# Changing an antibody Fv against a GFA family protein, one residue at a time

Target, a GFA family protein from Mesorhizobium: MAHDPIDTLGKATRHNMLVKAECSCGNVRYCRSADLMMVYGGGADPLKLKFDCSRCKPQITITLLEVHPEHLPKRLMIHKPMKGPDGKIHWHTERFRG

Starting antibody Fv (HC is the heavy chain, LC the light chain, each numbered sequentially): VH: QVQLQESGPGLVKPSETLSLTCTVSGGSISSGNYWWGWIRQPPGKGLEWIGSIQNYRNTHYNPSLKSRVTISVDTSKNQFSLKMNSMTAADTAVYYCARLKMGLSIDEDKRSYLYFDYWGQGTLVTVSS VL: QSALTQPPSVSGAPGQRVAISCTGSSANTGYRNVFHWYQQLPRTAPKLLIYGDNKRASGVPDRFSGSQSGTSASLVITGLQPEDEADYFCQSDGDNVFIQVFGTGTKVTVL

Predicted complex (target, then binder):
Amino acid sequence: MAHDPIDTLGKATRHNMLVKAECSCGNVRYCRSADLMMVYGGGADPLKLKFDCSRCKPQITITLLEVHPEHLPKRLMIHKPMKGPDGKIHWHTERFRG
Amino acid sequence: QVQLQESGPGLVKPSETLSLTCTVSGGSISSGNYWWGWIRQPPGKGLEWIGSIQNYRNTHYNPSLKSRVTISVDTSKNQFSLKMNSMTAADTAVYYCARLKMGLSIDEDKRSYLYFDYWGQGTLVTVSS
Amino acid sequence: QSALTQPPSVSGAPGQRVAISCTGSSANTGYRNVFHWYQQLPRTAPKLLIYGDNKRASGVPDRFSGSQSGTSASLVITGLQPEDEADYFCQSDGDNVFIQVFGTGTKVTVL
Repeated sequence: MAHDPIDTLGKATRHNMLVKAECSCGNVRYCRSADLMMVYGGGADPLKLKFDCSRCKPQITITLLEVHPEHLPKRLMIHKPMKGPDGKIHWHTERFRG
Repeated sequence: QVQLQESGPGLVKPSETLSLTCTVSGGSISSGNYWWGWIRQPPGKGLEWIGSIQNYRNTHYNPSLKSRVTISVDTSKNQFSLKMNSMTAADTAVYYCARLKMGLSIDEDKRSYLYFDYWGQGTLVTVSS
Repeated sequence: QSALTQPPSVSGAPGQRVAISCTGSSANTGYRNVFHWYQQLPRTAPKLLIYGDNKRASGVPDRFSGSQSGTSASLVITGLQPEDEADYFCQSDGDNVFIQVFGTGTKVTVL
């Protein structure tokens, strides 16, 4: 109950959490746990997902965030990894509406 | 550190089914962050990916082999397996199991990939009449 | 789906630079493939060298480097050493990210 760690995308989705991936060189993505779950499955640990920067050897920080409108940027953009018609994973950007 | 070990018969008769098992130690096959795959290499030739499995049920297969290949997981034994039907002499090869890891670039829109970060030692399977 | 094409062999003297190309057969002009490289010493399993085009796996010397341009990739070995004599394979995805394709393989000979 209160001590069940959020160590899977399924749990993170039930808690309506965002996954923030941040590169030391300044790139950042905010993802809904549910959107990542559609790619990785509900059993994947969000803190162990592999992100990189294509141009450098960055240090990537992953953070789980609760959705609190008062504590999130008002103009937050969400990045959604989606399987495209070519069968590859594409990032799509949309406005976060809560 | 994760380790993978293939086991199974070294000799298979033509038309029979190959059954190989990969035992994973130093990590959990049910973690969800990895895919688990089979690759083969005929003697003196290159590598051919056979198939992979994620979350003990999401499978993808080489289209050229799909009709005769099944990959499955036994989470209680921390193992995954390959079955390949209708073996012929052309299927003689070293068979490797391996772990795959997915990467997503956060600075480009179309940069996702899977790569093989740990390999088993391989097991030779000979198909002989 | 086509295999990735590599030269069958390349050679160099110790200390020299060698490069191995890896070329896809399909020109997907609006799409960029990501390439990985493996070293296979005689009678051993392949070992990851480079992933994500240009990132070295743990323990890989910095004389190994990777790069990518369009549907092609290159592995470069500078300061060639006798222990670099091995087979090298590239790998990328096929029709989708869950389908894997290996290159034809390149034998590196140290003269």

Every structure and every binding result described here is the output of a computer model; nothing has been measured in the laboratory.

## HC Met102Gln

In the starting design, HC Met102 sits in the third heavy-chain loop, CDR-H3, and packs against the target's Val39 and Tyr40. What happens when this flexible, greasy side chain becomes the polar glutamine?

The modelled interaction gets much weaker, so the starting design remains the best design so far. The model does not settle on a reliable placement for Gln102, so there are no new contacts to interpret. A likely reason is polarity: glutamine is a poorer partner than methionine for a valine and the face of a tyrosine.

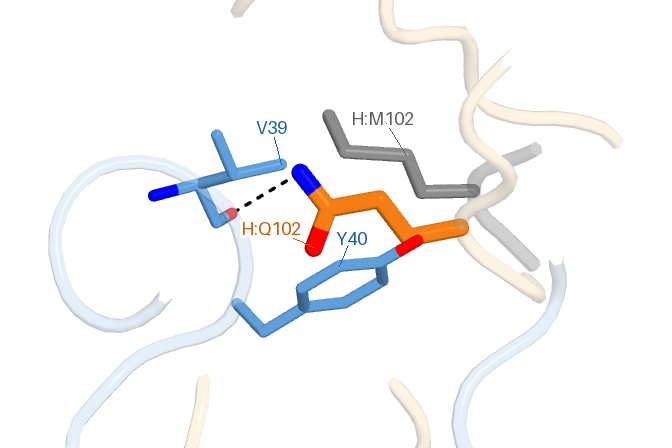
Close-up of HC Met102Gln near target residues Val39 and Tyr40, with the old side chain in gray, the new one in orange and the target's residues in blue. Dashes in these pictures mark polar contacts in a single prediction; the text goes by what most predictions agree on, which may be fewer bonds.

## HC Ser112Leu

HC Ser112, near the end of CDR-H3, packs on the target's Ile89, and its side chain hydrogen-bonds to that residue's backbone. Can a larger, purely hydrophobic leucine do better here?

In silico, the leucine version underperforms the best design so far, which is kept. Leu112 packs on both Val39 and Ile89, so it gains greasy contact, but it cannot make the serine's hydrogen bond. That loss probably outweighs the extra packing.

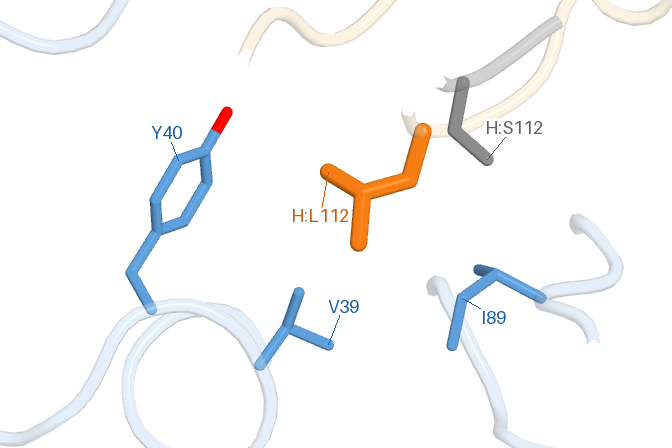
Close-up of HC Ser112Leu with target residues Val39, Tyr40 and Ile89.

## LC Asp95Thr

LC Asp95 lies in CDR-L3 and only grazes the target's Asp86, Gly87 and Lys88. Does it matter if its negative charge is replaced by threonine's small, neutral side chain?

The change is predicted to be neutral, and the best design so far stays as it is. Thr95 makes only slight contact with Asp86. With so little touching the target before or after, there is probably little binding to gain or lose.

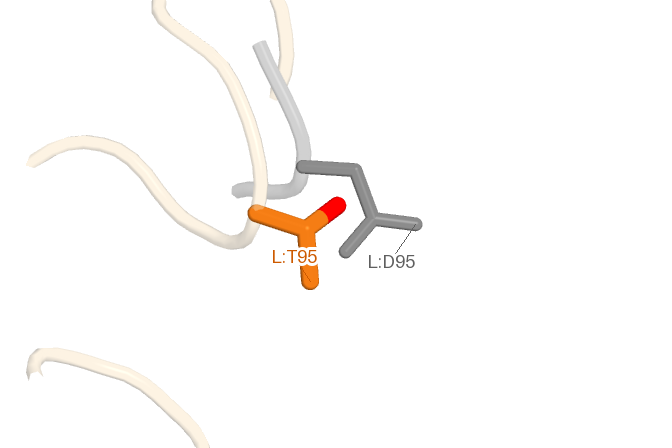
Close-up of LC Asp95Thr, where no target residue is close enough to be drawn.

## HC Glu108Pro

HC Glu108, in CDR-H3, forms a salt bridge with the target's Arg55. What if proline, which has no charge, takes its place?

This version is predicted to bind more weakly and is not carried forward. Pro108 has no lasting contact with the target. Nearby, HC Arg111 picks up a salt bridge with Asp86, but it also packs on Lys88, another positive charge. Losing the attraction to Arg55 is the likeliest cost, and the new contacts do not appear to repay it.

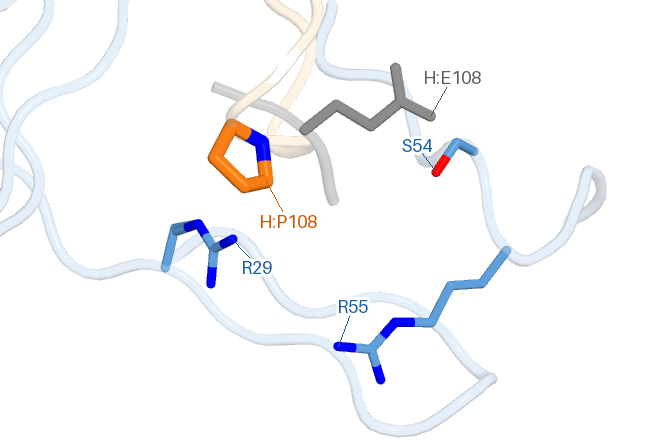
Close-up of HC Glu108Pro with target residues Arg29, Ser54 and Arg55.

## HC Lys110Met

HC Lys110, also in CDR-H3, brushes against the target's Ile89 and His90 without a firm contact. How does the interface respond when its charged side chain becomes the uncharged, hydrophobic methionine?

The modelled interaction gets much stronger, and Lys110Met becomes part of the best design so far. Met110 packs on Arg29, His79 and Trp91, while the backbone of HC Asp107 gains a hydrogen bond to Arg29. Some contacts disappear, including the hydrogen bond from LC Asn33 to Lys88. The gain plausibly comes from placing a greasy side chain against a surface that includes two aromatic rings, where a lysine had found no firm partner.

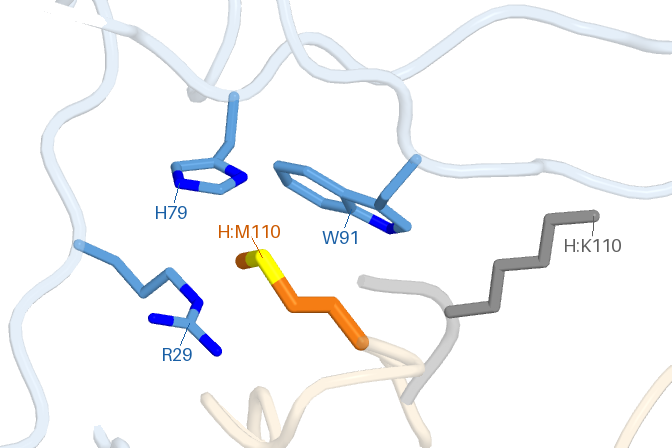
Close-up of HC Lys110Met with target residues Arg29, His79 and Trp91, the old binder laid onto the new pose.

## HC Gly32Arg

HC Gly32 is in CDR-H1, where it lightly touches the target's Tyr40, Gly43 and Ala44. Is there a use for a long, positively charged arginine at this spot?

The change is predicted to be strongly deleterious, so the design with Met110 is kept. Arg32 does pack on Gly43, so the loss is not a simple lack of contact. The probable problem is size, since a glycine leaves space that a bulky side chain must fill.

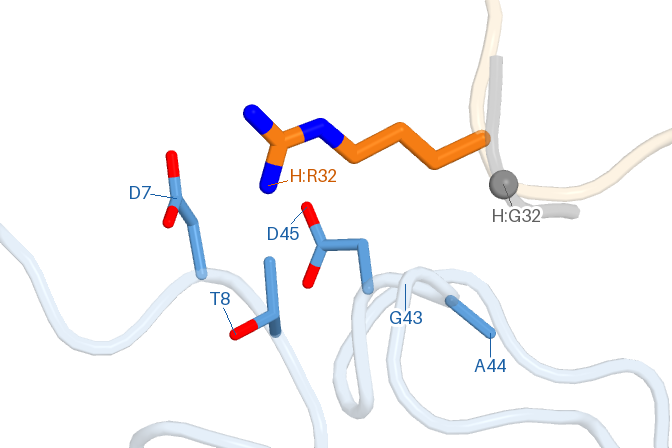
Close-up of HC Gly32Arg with target residues Asp7, Thr8, Gly43, Ala44 and Asp45.

## LC Thr29Tyr

LC Thr29, in CDR-L1, has no steady contact with the target. Would the larger, aromatic tyrosine reach far enough to make one?

Swapping in tyrosine leaves the predicted binding about where it was, and the best design so far does not change. Tyr29 only skims Asp86 and His90. Its extra size seems to buy no firm contact, which fits the flat result.

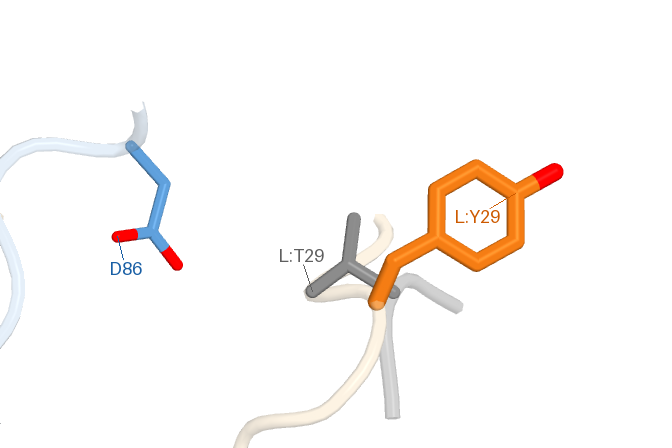
Close-up of LC Thr29Tyr with target residue Asp86.

## LC Lys55Arg

LC Lys55, in CDR-L2, packs on the target's Asp52 and forms a salt bridge with it. Does arginine, which carries the same positive charge, serve any differently?

Arginine performs on a par with lysine in silico, so the best design so far keeps its lysine. Arg55 retains both the packing and the salt bridge, and its side chain adds a hydrogen bond to the backbone of Cys53. Keeping the charge pairing probably explains the similar result; the added bond brings no visible benefit.

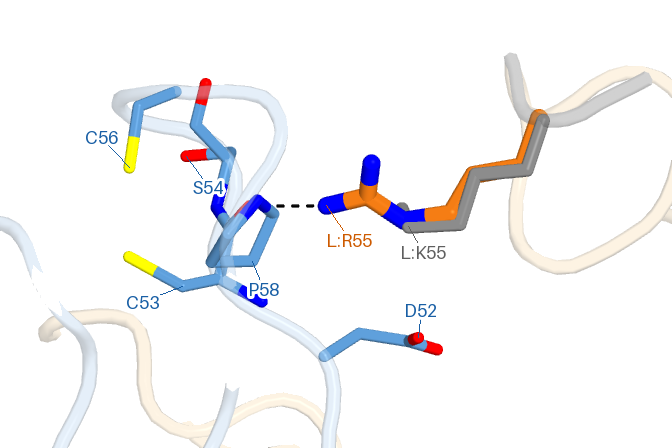
Close-up of LC Lys55Arg with target residues Asp52, Cys53, Ser54, Cys56 and Pro58.

## HC Gly32Asn

This round returns to HC Gly32, still lightly touching Tyr40, Gly43 and Ala44. Could asparagine, smaller than arginine and uncharged, be accepted here?

Asparagine is predicted to bind far more weakly, and the glycine stays. Asn32 packs on Gly43 and its side chain hydrogen-bonds to that residue's backbone, yet HC Trp35 loses its packing on Tyr40. Since arginine and asparagine both fare badly, any sizeable side chain may be too much for this position, whatever contacts it makes itself.

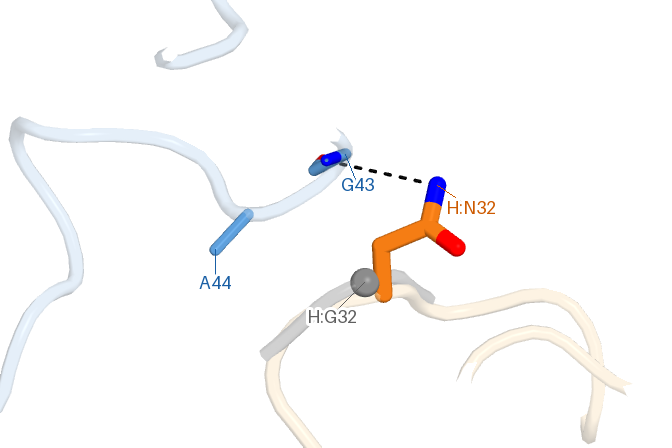
Close-up of HC Gly32Asn with target residues Gly43 and Ala44.

## LC Asp95Thr, on the current design

The same LC change was tried on the starting design, before Met110 was present. Asp95 still only grazes Asp86, Gly87 and Lys88, so does threonine behave differently in the new setting?

It does not: the change is again predicted to be neutral, and Asp95 is retained. Thr95 lightly touches Gly87 and Lys88. As before, the residue's weak involvement is the simplest explanation.

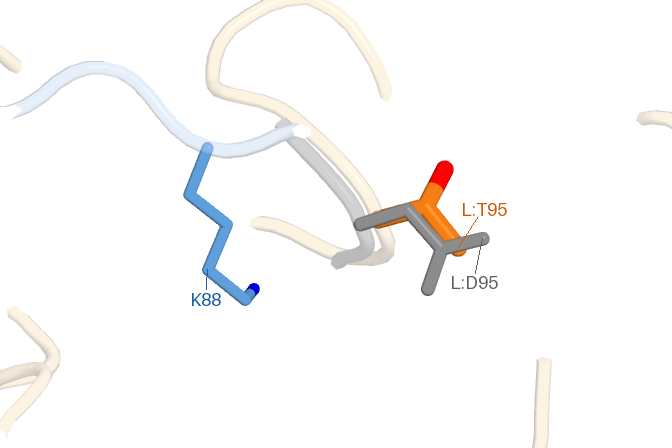
Close-up of LC Asp95Thr with target residue Lys88.

## LC Asp95Val

What if LC Asp95, with those same faint contacts, becomes valine, which is hydrophobic rather than polar?

The prediction barely moves, and the best design so far stands. Val95 grazes the same three residues, Asp86, Gly87 and Lys88. Acidic, polar and greasy side chains all give similar results here, which suggests the position has little influence on binding.

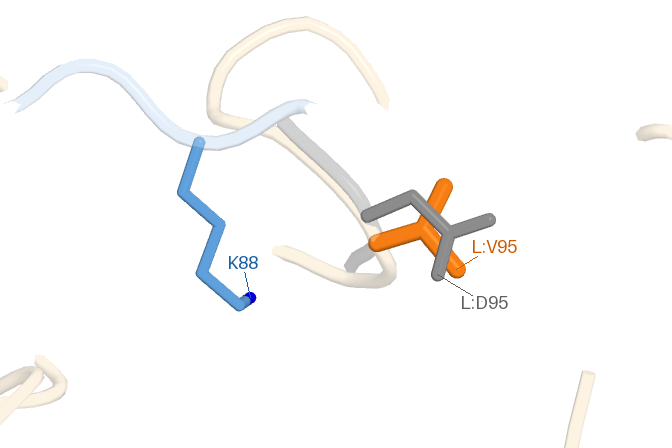
Close-up of LC Asp95Val with target residue Lys88.

## HC Met102Asp

HC Met102 still packs on Val39 and Tyr40. How does a short, negatively charged aspartate fare in its place?

The modelled interaction gets much weaker, so methionine is kept. Asp102 holds no steady contact, and the whole binding pose shifts. HC Trp35 no longer packs on Tyr40, nor HC Tyr113 on Asp52. Like glutamine before it, aspartate cannot offer the greasy surface that probably suits Val39 and Tyr40.

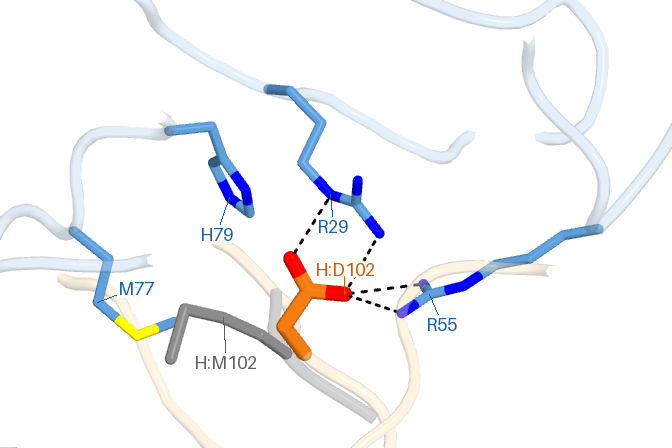
Close-up of HC Met102Asp with target residues Arg29, Arg55, Met77 and His79, the old binder laid onto the new pose.

## LC Asp93Glu

LC Asp93, in CDR-L3, has no steady target contact in the best design so far. Does glutamate, with the same charge on a slightly longer side chain, change that?

Glutamate outperforms aspartate in silico, and the change is carried forward alongside HC Lys110Met. Glu93 forms a salt bridge with the target's Lys88. Elsewhere, HC Ser112 now packs on Val39, and the side chain of LC Lys55 hydrogen-bonds to the backbone of Cys53. The extra length probably helps the negative charge reach the lysine.

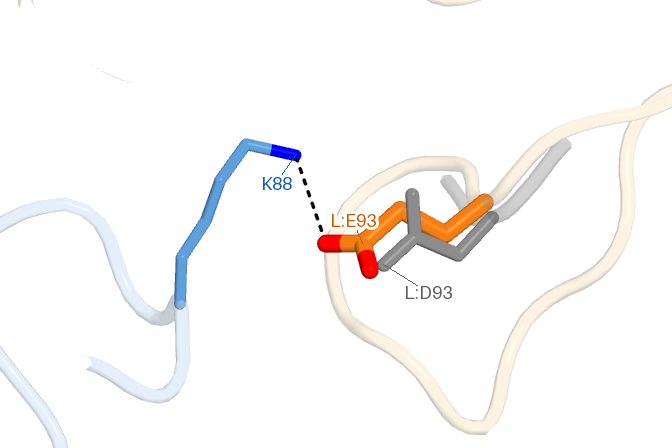
Close-up of LC Asp93Glu with target residue Lys88.

## HC Glu108Gly

HC Glu108 now only brushes Arg29, rather than pairing with Arg55 as it did in the starting design. What is lost if glycine removes its side chain altogether?

Very little, it seems: the change is predicted to be neutral, and the best design so far is unchanged. The backbone of Gly108 hydrogen-bonds to Arg29, while that of Asp107 gives up its own bond there. HC Ser112 gains a hydrogen bond to Trp91, and HC Lys101 loses one to the backbone of Lys48. With no salt bridge left to break, removing the glutamate probably costs less than it would have at the start.

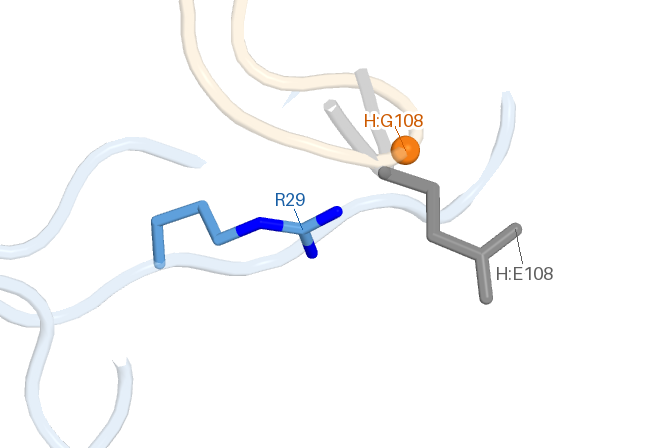
Close-up of HC Glu108Gly with target residue Arg29.

## HC Gly103Ser

HC Gly103, in CDR-H3, lightly touches Tyr40 and Lys50. Can serine's small polar side chain turn that into something firmer?

The predicted binding stays about the same, so glycine remains. Ser103 packs on Lys50, but LC Tyr51 loses both its packing on Lys50 and its hydrogen bond to it, and HC Lys101 loses its bond to the backbone of Lys48. These gains and losses may roughly cancel.

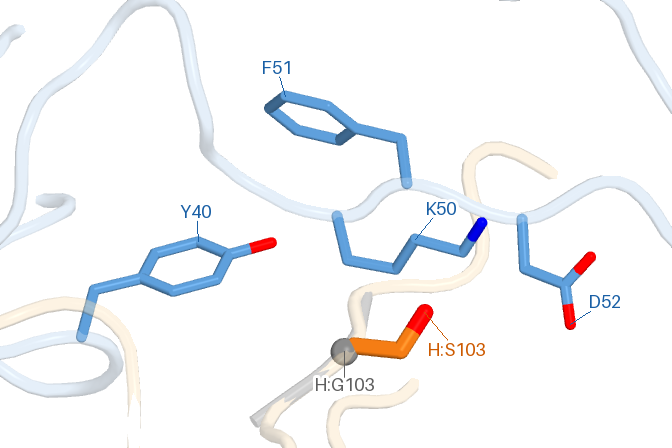
Close-up of HC Gly103Ser with target residues Tyr40, Lys50, Phe51 and Asp52.

## The final design

Which version finishes as the best? It is the one carrying HC Lys110Met + LC Asp93Glu, and it is predicted to bind much more tightly than the starting design.

Final antibody Fv: VH: QVQLQESGPGLVKPSETLSLTCTVSGGSISSGNYWWGWIRQPPGKGLEWIGSIQNYRNTHYNPSLKSRVTISVDTSKNQFSLKMNSMTAADTAVYYCARLKMGLSIDEDMRSYLYFDYWGQGTLVTVSS VL: QSALTQPPSVSGAPGQRVAISCTGSSANTGYRNVFHWYQQLPRTAPKLLIYGDNKRASGVPDRFSGSQSGTSASLVITGLQPEDEADYFCQSEGDNVFIQVFGTGTKVTVL

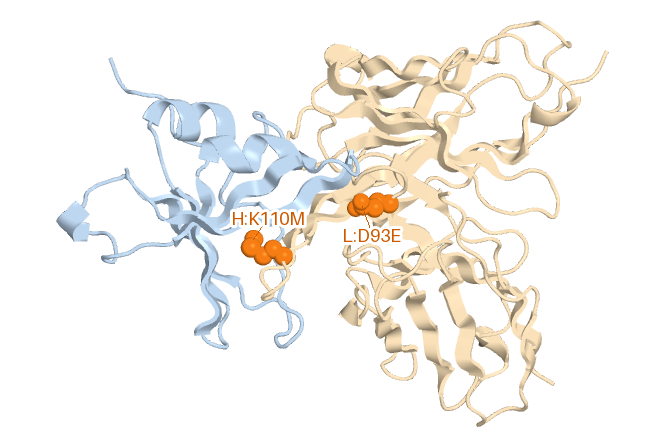
The whole final complex, with the target in pale blue, the binder in pale orange and the side chains that differ from the start shown as orange spheres.

## What does this target want from a binder?

The predictions favor a greasy CDR-H3. HC position 102 needs a hydrophobic side chain such as methionine against Val39 and Tyr40; polar glutamine and charged aspartate both do badly. Position 110 also favors methionine, beside Arg29, His79 and Trp91, over lysine.

Charge helps where it finds an opposite partner. LC position 93 favors glutamate, which can pair with Lys88, and LC position 55 accepts either lysine or arginine opposite Asp52. HC Glu108 appears useful while it pairs with Arg55 but dispensable once that pairing is gone, though proline and glycine were tried in different designs.

Space matters too. HC position 32 is best left as glycine, since both larger residues tried there are predicted to be costly. At HC position 112, serine is favored over leucine, although that was tested only in the starting design. LC positions 29 and 95 tolerate the changes tried and offer little leverage, and serine at HC position 103 brings no gain.